# Side Chains at Work: A Nanobody Against a Fungal ACB Domain

We began with a nanobody of 124 residues, its CDR3 loop resting against a mostly helical face of a fungal ACB domain-containing protein.

Target: MVSQLFEEKAKQVNSLATKPGNDVLLRLYGLYKQATVGDCVGDRPGVFSMKERAKWDAWDKLRGMTGEEAEKLYIELVEDLFAAEQ

Starting binder: DVQLVESGGGLVQPGGSLRLSCAASGFTLSSYDTGWFRQAPGKEREFIGAISGSRGSTYYAVSEKGRFTISRDNSKNTLYLQMNSLRPEDTAVYYCAAGDGDHLSSYAAMYDYWGQGTLVTVSS

Co-folded model of the target and the binder:
Amino acid sequence: MVSQLFEEKAKQVNSLATKPGNDVLLRLYGLYKQATVGDCVGDRPGVFSMKERAKWDAWDKLRGMTGEEAEKLYIELVEDLFAAEQ
Amino acid sequence: DVQLVESGGGLVQPGGSLRLSCAASGFTLSSYDTGWFRQAPGKEREFIGAISGSRGSTYYAVSEKGRFTISRDNSKNTLYLQMNSLRPEDTAVYYCAAGDGDHLSSYAAMYDYWGQGTLVTVSS
């Protein structure tokens, strides 16, 4: 179960003035999945699905991280993104 | 297992209306965030809006506010996009997408499941 602050930050990230780059989006994705689902499940997507492979890899590398730590890192990343825009 | 299938696209006159459907199978719409994106030729995929799974609350891109309405029918496991006051600039392939959670993301990368798309052409 994720915290209220995490949910607020997940909504807030939509309000960034500049779309984050792909590497940042992948990190947001991986942390979100680790926080909400836990360790990565399923097989790595095939080579014909390179975007989905990158997303799977971004999630899978967080294997073993607790949901609480993933939430903390997600929140910090969102806060850093807004700080950089100010 | 999870599939999203868009339908209802076609040719429509400027100023007209069109309702798109997205039939979901392999999951229950009330358990996932679902939303609509579009992609015009040569452009990046653009967020239109999304509806949260459990709460049914909606979030729309600022540019589309007031013209487009997202709804769903849980008994048919189907998501809808009602488009009014259509303009030639709305010509695009329209996609529905689904992702875990209940946070209404505007970023395509956050959605795990995608339909094949349905073409909407607003006549010149």

Nothing here was measured: the structures were computed, and the effect of each substitution was inferred from the predicted interface. Numbering is sequential along each chain and follows no antibody scheme.

The binder's Leu104 and Ser106 hydrogen-bonded to target Asn14, which Tyr59 in CDR2 also touched. Binder Tyr107 lay across target Val13, Asn14, Lys19, Pro20 and Leu25. The binder's His103 and Met110 met target Tyr32, while its Asp100 and Asp112 formed salt bridges with target lysines.

## S106N

Predicted binding after S106N was about the same. Binder Ser106 had hydrogen-bonded to target Asn14 through both backbone and side chain. Asparagine kept the backbone bond and directed its side chain to the backbone of Asn14, apparently an even exchange. Serine stayed.

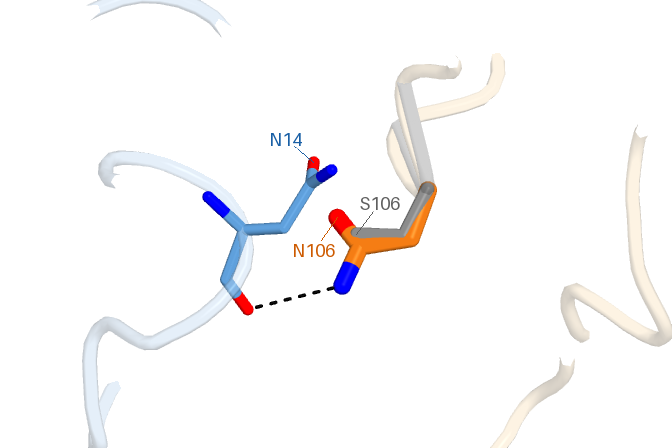
S106N beside target Asn14, with the old side chain gray, the new one orange and the target residue blue. Dashes in these pictures mark polar contacts in a single prediction; some don't hold up in repeat predictions, and the text doesn't count them.

## S106T

Predicted affinity for the S106T mutant stayed roughly level. Threonine, which shares serine's hydroxyl, preserved the hydrogen bonds to target Asn14. Binder Tyr59 lost touch with that asparagine at no evident cost. The starting design remained the best design so far.

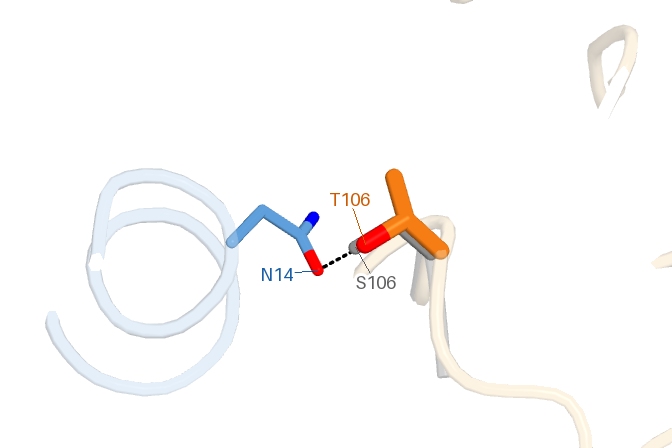
S106T beside target Asn14.

## Y107V

The Y107V mutant was predicted to be a far weaker binder than the best design so far. Binder Tyr107 had hydrogen-bonded to the backbone of target Val13 and covered the surface around Pro20 and Leu25. The mutant could not be placed reliably, but valine presumably lacked the reach for either job.

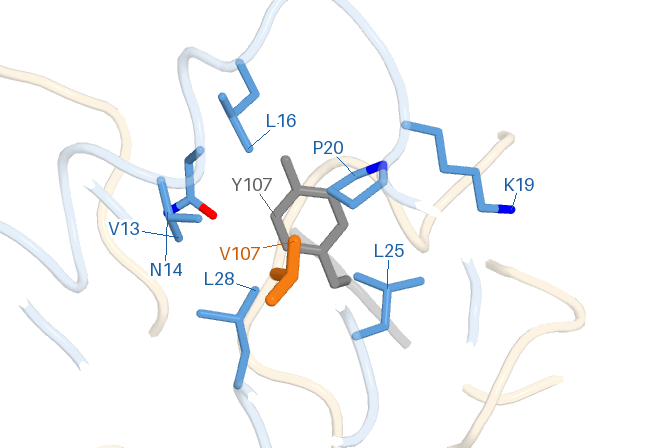
Y107V among target Val13, Asn14, Lys19, Pro20 and Leu25.

## L104K and S105Y

The modelled affinity conferred by L104K with S105Y trailed far behind that of the best design so far. Binder Leu104 had bonded to target Asn14 through its backbone, and Ser105 had only grazed it. No trustworthy pose emerged. A charge replacing a hydrophobic side chain may have been costly, but neither substitution was tried alone.

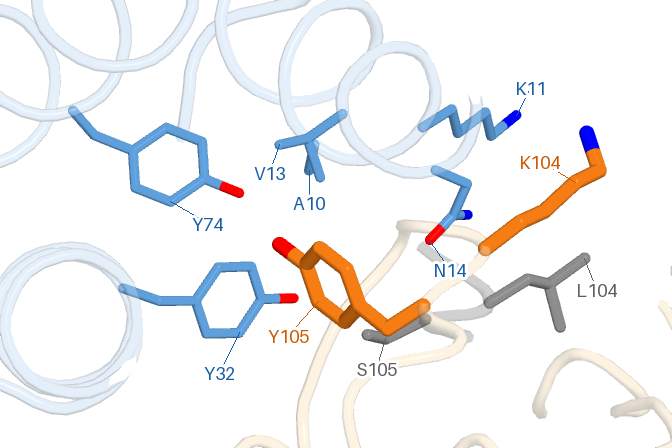
L104K and S105Y laid onto the earlier design's pose, near target Lys11, Val13, Asn14 and Tyr32.

## S57E and S106D

The short version for S57E with S106D: much worse predicted binding. Binder Ser57 had made no lasting contact, whereas Ser106 had held target Asn14. Aspartate's side chain cannot donate a hydrogen bond as serine, threonine and asparagine can. That might have mattered, though with paired substitutions and an uncertain pose, the cause stayed open.

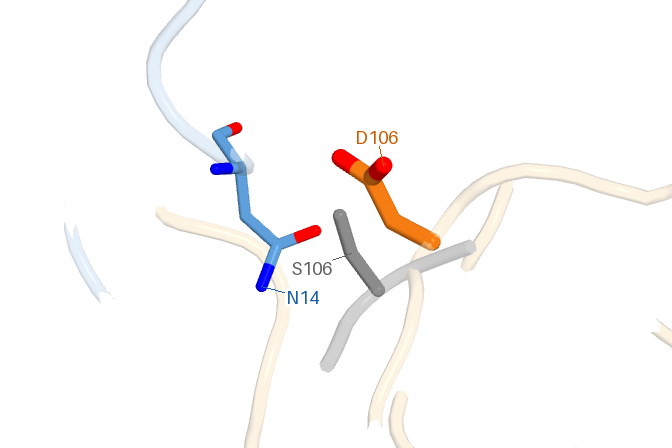
S106D beside target Asn14.

## A109S

The flag on A109S was a predicted affinity gain. Binder Ala109 had made a backbone hydrogen bond to target Lys55; serine bonded instead to target Asn22, using the hydroxyl that alanine lacks. Binder Asp100 also settled against target Tyr29, and binder Met110 against target Leu25, suggesting a better seated loop. A109S was carried forward.

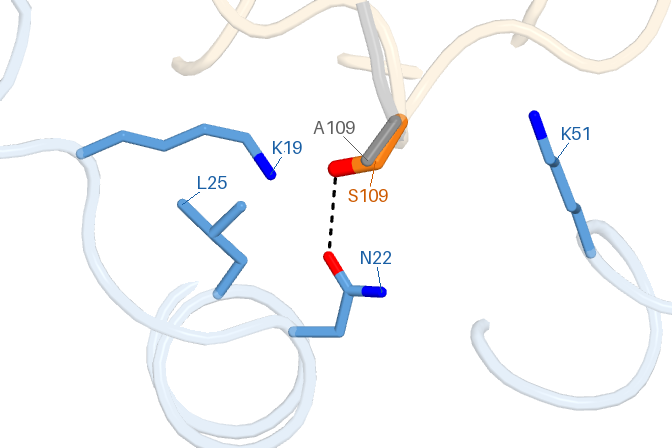
A109S, with the old binder laid onto the new pose, near target Lys19, Asn22, Leu25 and Lys51.

## L104V and Y111R

Computed binding after L104V with Y111R was far weaker. By now, binder Leu104 nestled among target Val13, Leu25, Leu28 and Tyr29, and the backbone of binder Tyr111 bonded to target Lys51. The mutant had no dependable placement. Valine may have underfilled the hydrophobic patch, or arginine may have been repelled by nearby target lysines.

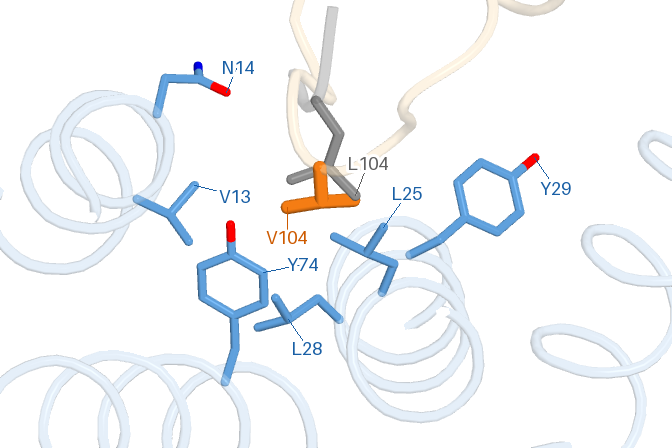
L104V among target Val13, Leu25, Leu28 and Tyr29.

## G99A and A108P

Predicted affinity for the G99A and A108P mutant went down. Before and after, binder positions 99 and 108 only brushed target Lys55 and Lys51, respectively. Elsewhere, binder Asp102 gained a backbone bond to target Tyr32, but binder Asp100 eased off target Tyr29, and binder His103 lost contacts with target Ala10 and Asn14. Both substitutions restrict the backbone, so either could have strained the loop.

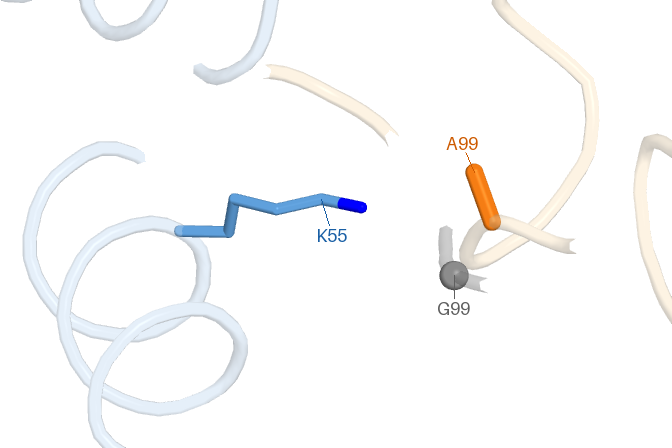
G99A beside target Lys55.

## G99Y and Y107A

The G99Y and Y107A mutant was modelled as a far weaker binder than the best design so far. Binder Gly99 had skimmed target Lys55, while binder Tyr107 had spread over target Asn14, Lys19, Pro20 and Leu25. The new contacts could not be established. Losing the ring was a plausible cause, given Y107V, although bulk at 99 may have contributed.

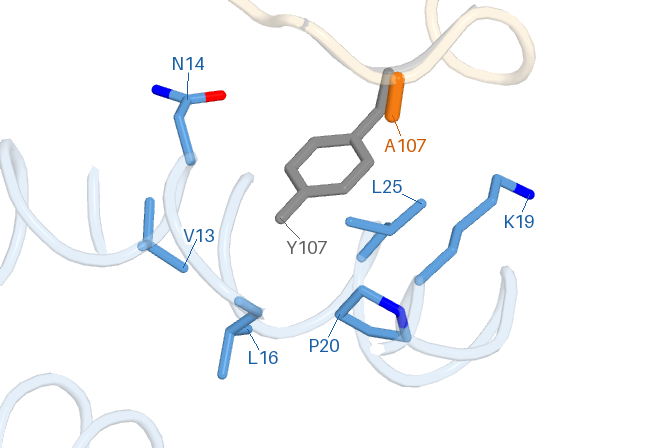
Y107A laid onto the earlier design's pose, near target Val13, Asn14, Lys19, Pro20 and Leu25.

## D102W and M110Y

The predicted affinity conferred by D102W with M110Y fell far short of the best design so far. Binder Asp102 had rested against target Tyr29 and Tyr32, but tryptophan found no stable partner. At binder position 110, tyrosine kept the backbone bond to target Lys55 while losing methionine's fit against Leu25, Tyr29 and Lys55. Binder Ser109 also released target Asn22. Perhaps these sites could not accommodate large, rigid rings.

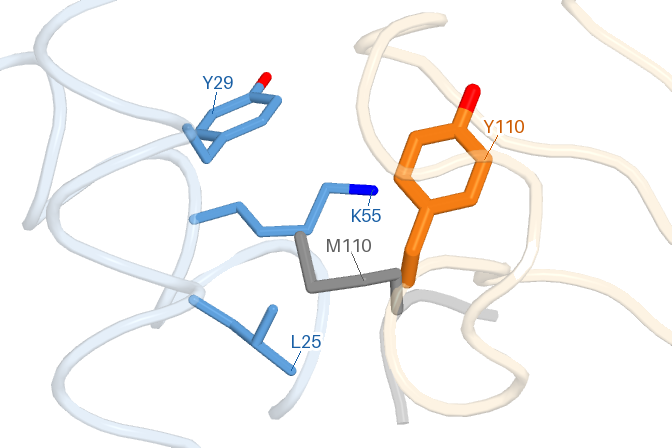
M110Y near target Leu25, Tyr29 and Lys55.

## S106M

In short, S106M meant worse predicted binding. Methionine still touched target Asn14, but serine's hydrogen bonds disappeared, and the binder's Tyr59, His103 and Tyr107 lost contacts with the same residue. Since asparagine and threonine had been tolerated, this position seemed to need a compact hydrogen-bonding side chain.

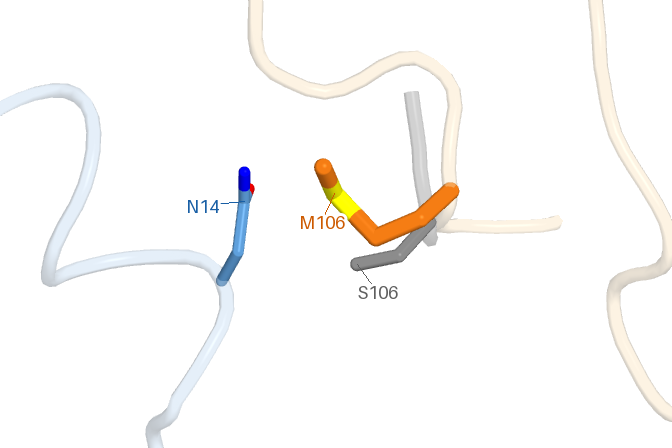
S106M beside target Asn14.

## D33L and S105W

D33L with S105W was flagged as a gain in predicted affinity. Where binder Ser105 had hardly reached target Asn14, tryptophan lay against it and added a backbone hydrogen bond. Some contacts lapsed, including that of binder Tyr59 with Asn14. Binder position 33, in CDR1, had no persistent contact either way. The broad ring offered the visible explanation, but its contribution was not isolated. Both substitutions were carried forward.

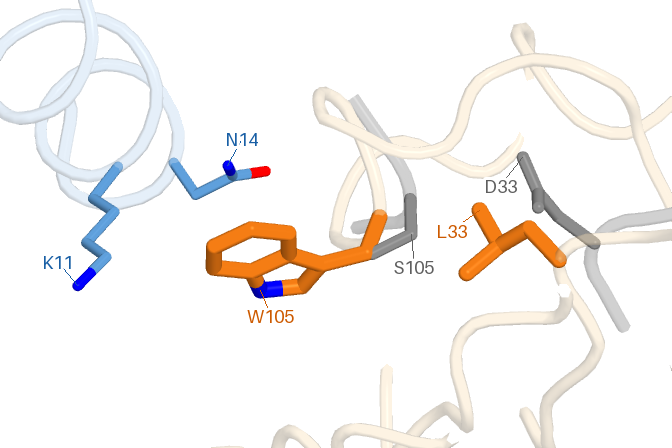
S105W and D33L, with target Lys11 and Asn14.

## T58I and M110E

Predicted binding after T58I with M110E was much weaker. Binder Met110 had fitted against target Leu25, Tyr29 and Lys55; glutamate instead formed a salt bridge with target Lys19, and the binder shifted. Binder position 58, previously without a steady partner, now grazed target Lys11, and binder Arg55 paired with target Glu7. The new charge pairs apparently could not repay the lost packing and hydrogen bonds.

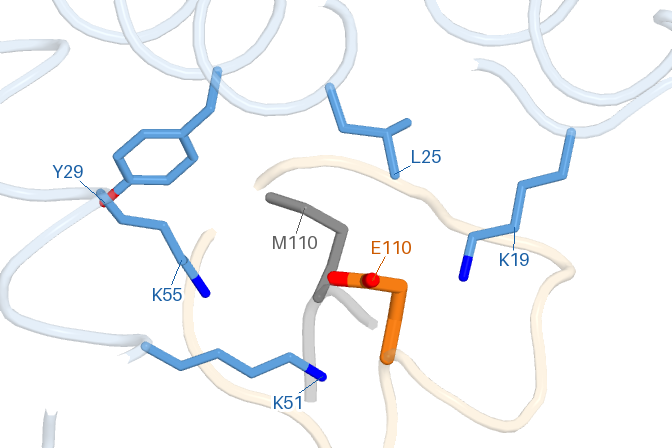
M110E among target Lys19, Leu25, Tyr29, Lys51 and Lys55.

## W105Y and M110I

Predicted affinity for the W105Y and M110I mutant stayed about the same. Tyrosine reproduced tryptophan's contacts with target Asn14. Isoleucine kept methionine's contacts with target Tyr29 and Lys55, though it missed Leu25. Preserving aromatic character at binder position 105 and aliphatic character at 110 seemed sufficient. Neither substitution was retained.

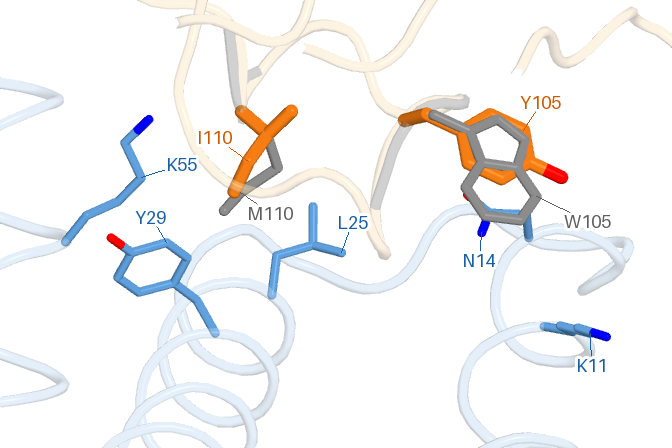
M110I and W105Y, with target Lys11, Asn14, Leu25, Tyr29 and Lys55.

## H103D and A108Y

The H103D and A108Y mutant was little different from the best design so far in modelled binding. Binder His103 had engaged target Ala10, Asn14, Tyr32 and Tyr74, whereas aspartate kept only Tyr32. Binder position 108 still just skimmed target Lys51. Binder Asp100 gained a salt bridge to target Lys33 and a backbone bond to Lys55, which may have compensated. The pair was not kept.

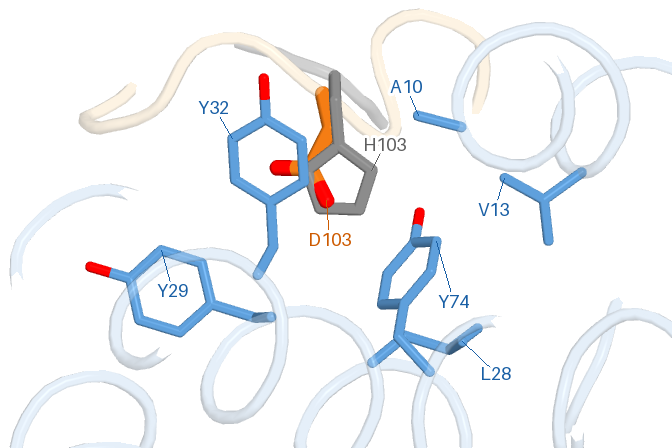
H103D near target Ala10, Val13, Tyr32 and Tyr74.

## W105Q and Y111H

The expected affinity conferred by W105Q with Y111H lagged far behind that of the best design so far. Binder Trp105 had covered target Asn14, and binder Tyr111 had made a backbone bond to target Lys51. No credible pose remained to inspect. Earlier designs had docked without a ring at 105, casting some suspicion on 111, but a backbone contact did not explain a need for tyrosine.

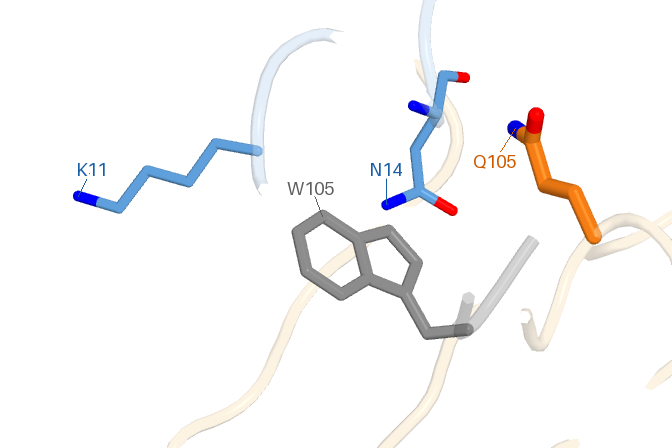
W105Q laid onto the earlier design's pose, beside target Lys11 and Asn14.

## S31T and G101A

The short version for S31T with G101A: better predicted binding. Binder Gly101 had scarcely met target Tyr29, and alanine now pressed against it. Binder position 31, in CDR1, made no regular contact before or after, and binder His103 lost its hydrogen bond to target Tyr74. Alanine's methyl plausibly filled a small gap, although an indirect effect of S31T could not be excluded. Both were kept.

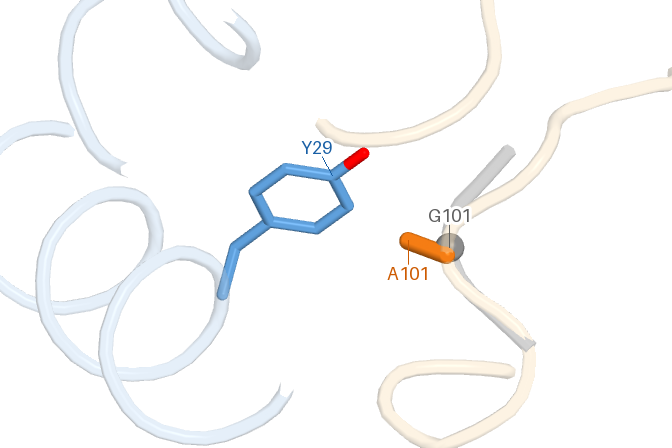
G101A beside target Tyr29.

## S31T, D33L, G101A, S105W and A109S together

The best design overall carried these five substitutions. Its predicted binding was far better than that of the starting design, and its interface was modelled with confidence.

Final binder: DVQLVESGGGLVQPGGSLRLSCAASGFTLSTYLTGWFRQAPGKEREFIGAISGSRGSTYYAVSEKGRFTISRDNSKNTLYLQMNSLRPEDTAVYYCAAGDADHLWSYASMYDYWGQGTLVTVSS

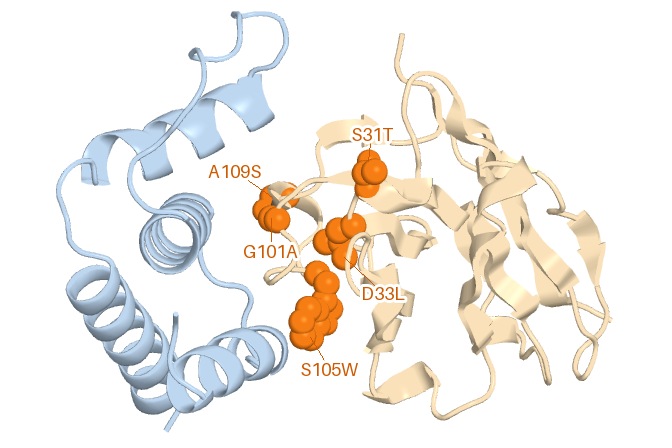
The final complex, with the target pale blue, the binder pale orange and the side chains that differ from the start as orange spheres.

So what did this target want? The predictions favored a CDR3 that surrounded target Asn14, with a small, neutral hydrogen-bonding residue at binder position 106 and tryptophan or tyrosine at 105. They favored binder Tyr107 across target Lys19, Pro20 and Leu25, and a hydroxyl at binder position 109 for target Asn22, the only gain traced to a single substitution.

Around target Tyr29, they favored nonpolar binder side chains of modest size: alanine at 101, leucine at 104, and methionine or isoleucine at 110. The binder's Asp100 and Asp112 supplied negative charge for target Lys55, though neither was varied.

The predictions argued against shrinking binder Tyr107 or placing a long nonpolar chain at 106. More tentatively, because the substitutions came in pairs, they argued against charge at binder positions 104, 106 or 110, large rings at 102 or 110, stiffening the loop at 99 or 108, and replacing Tyr111.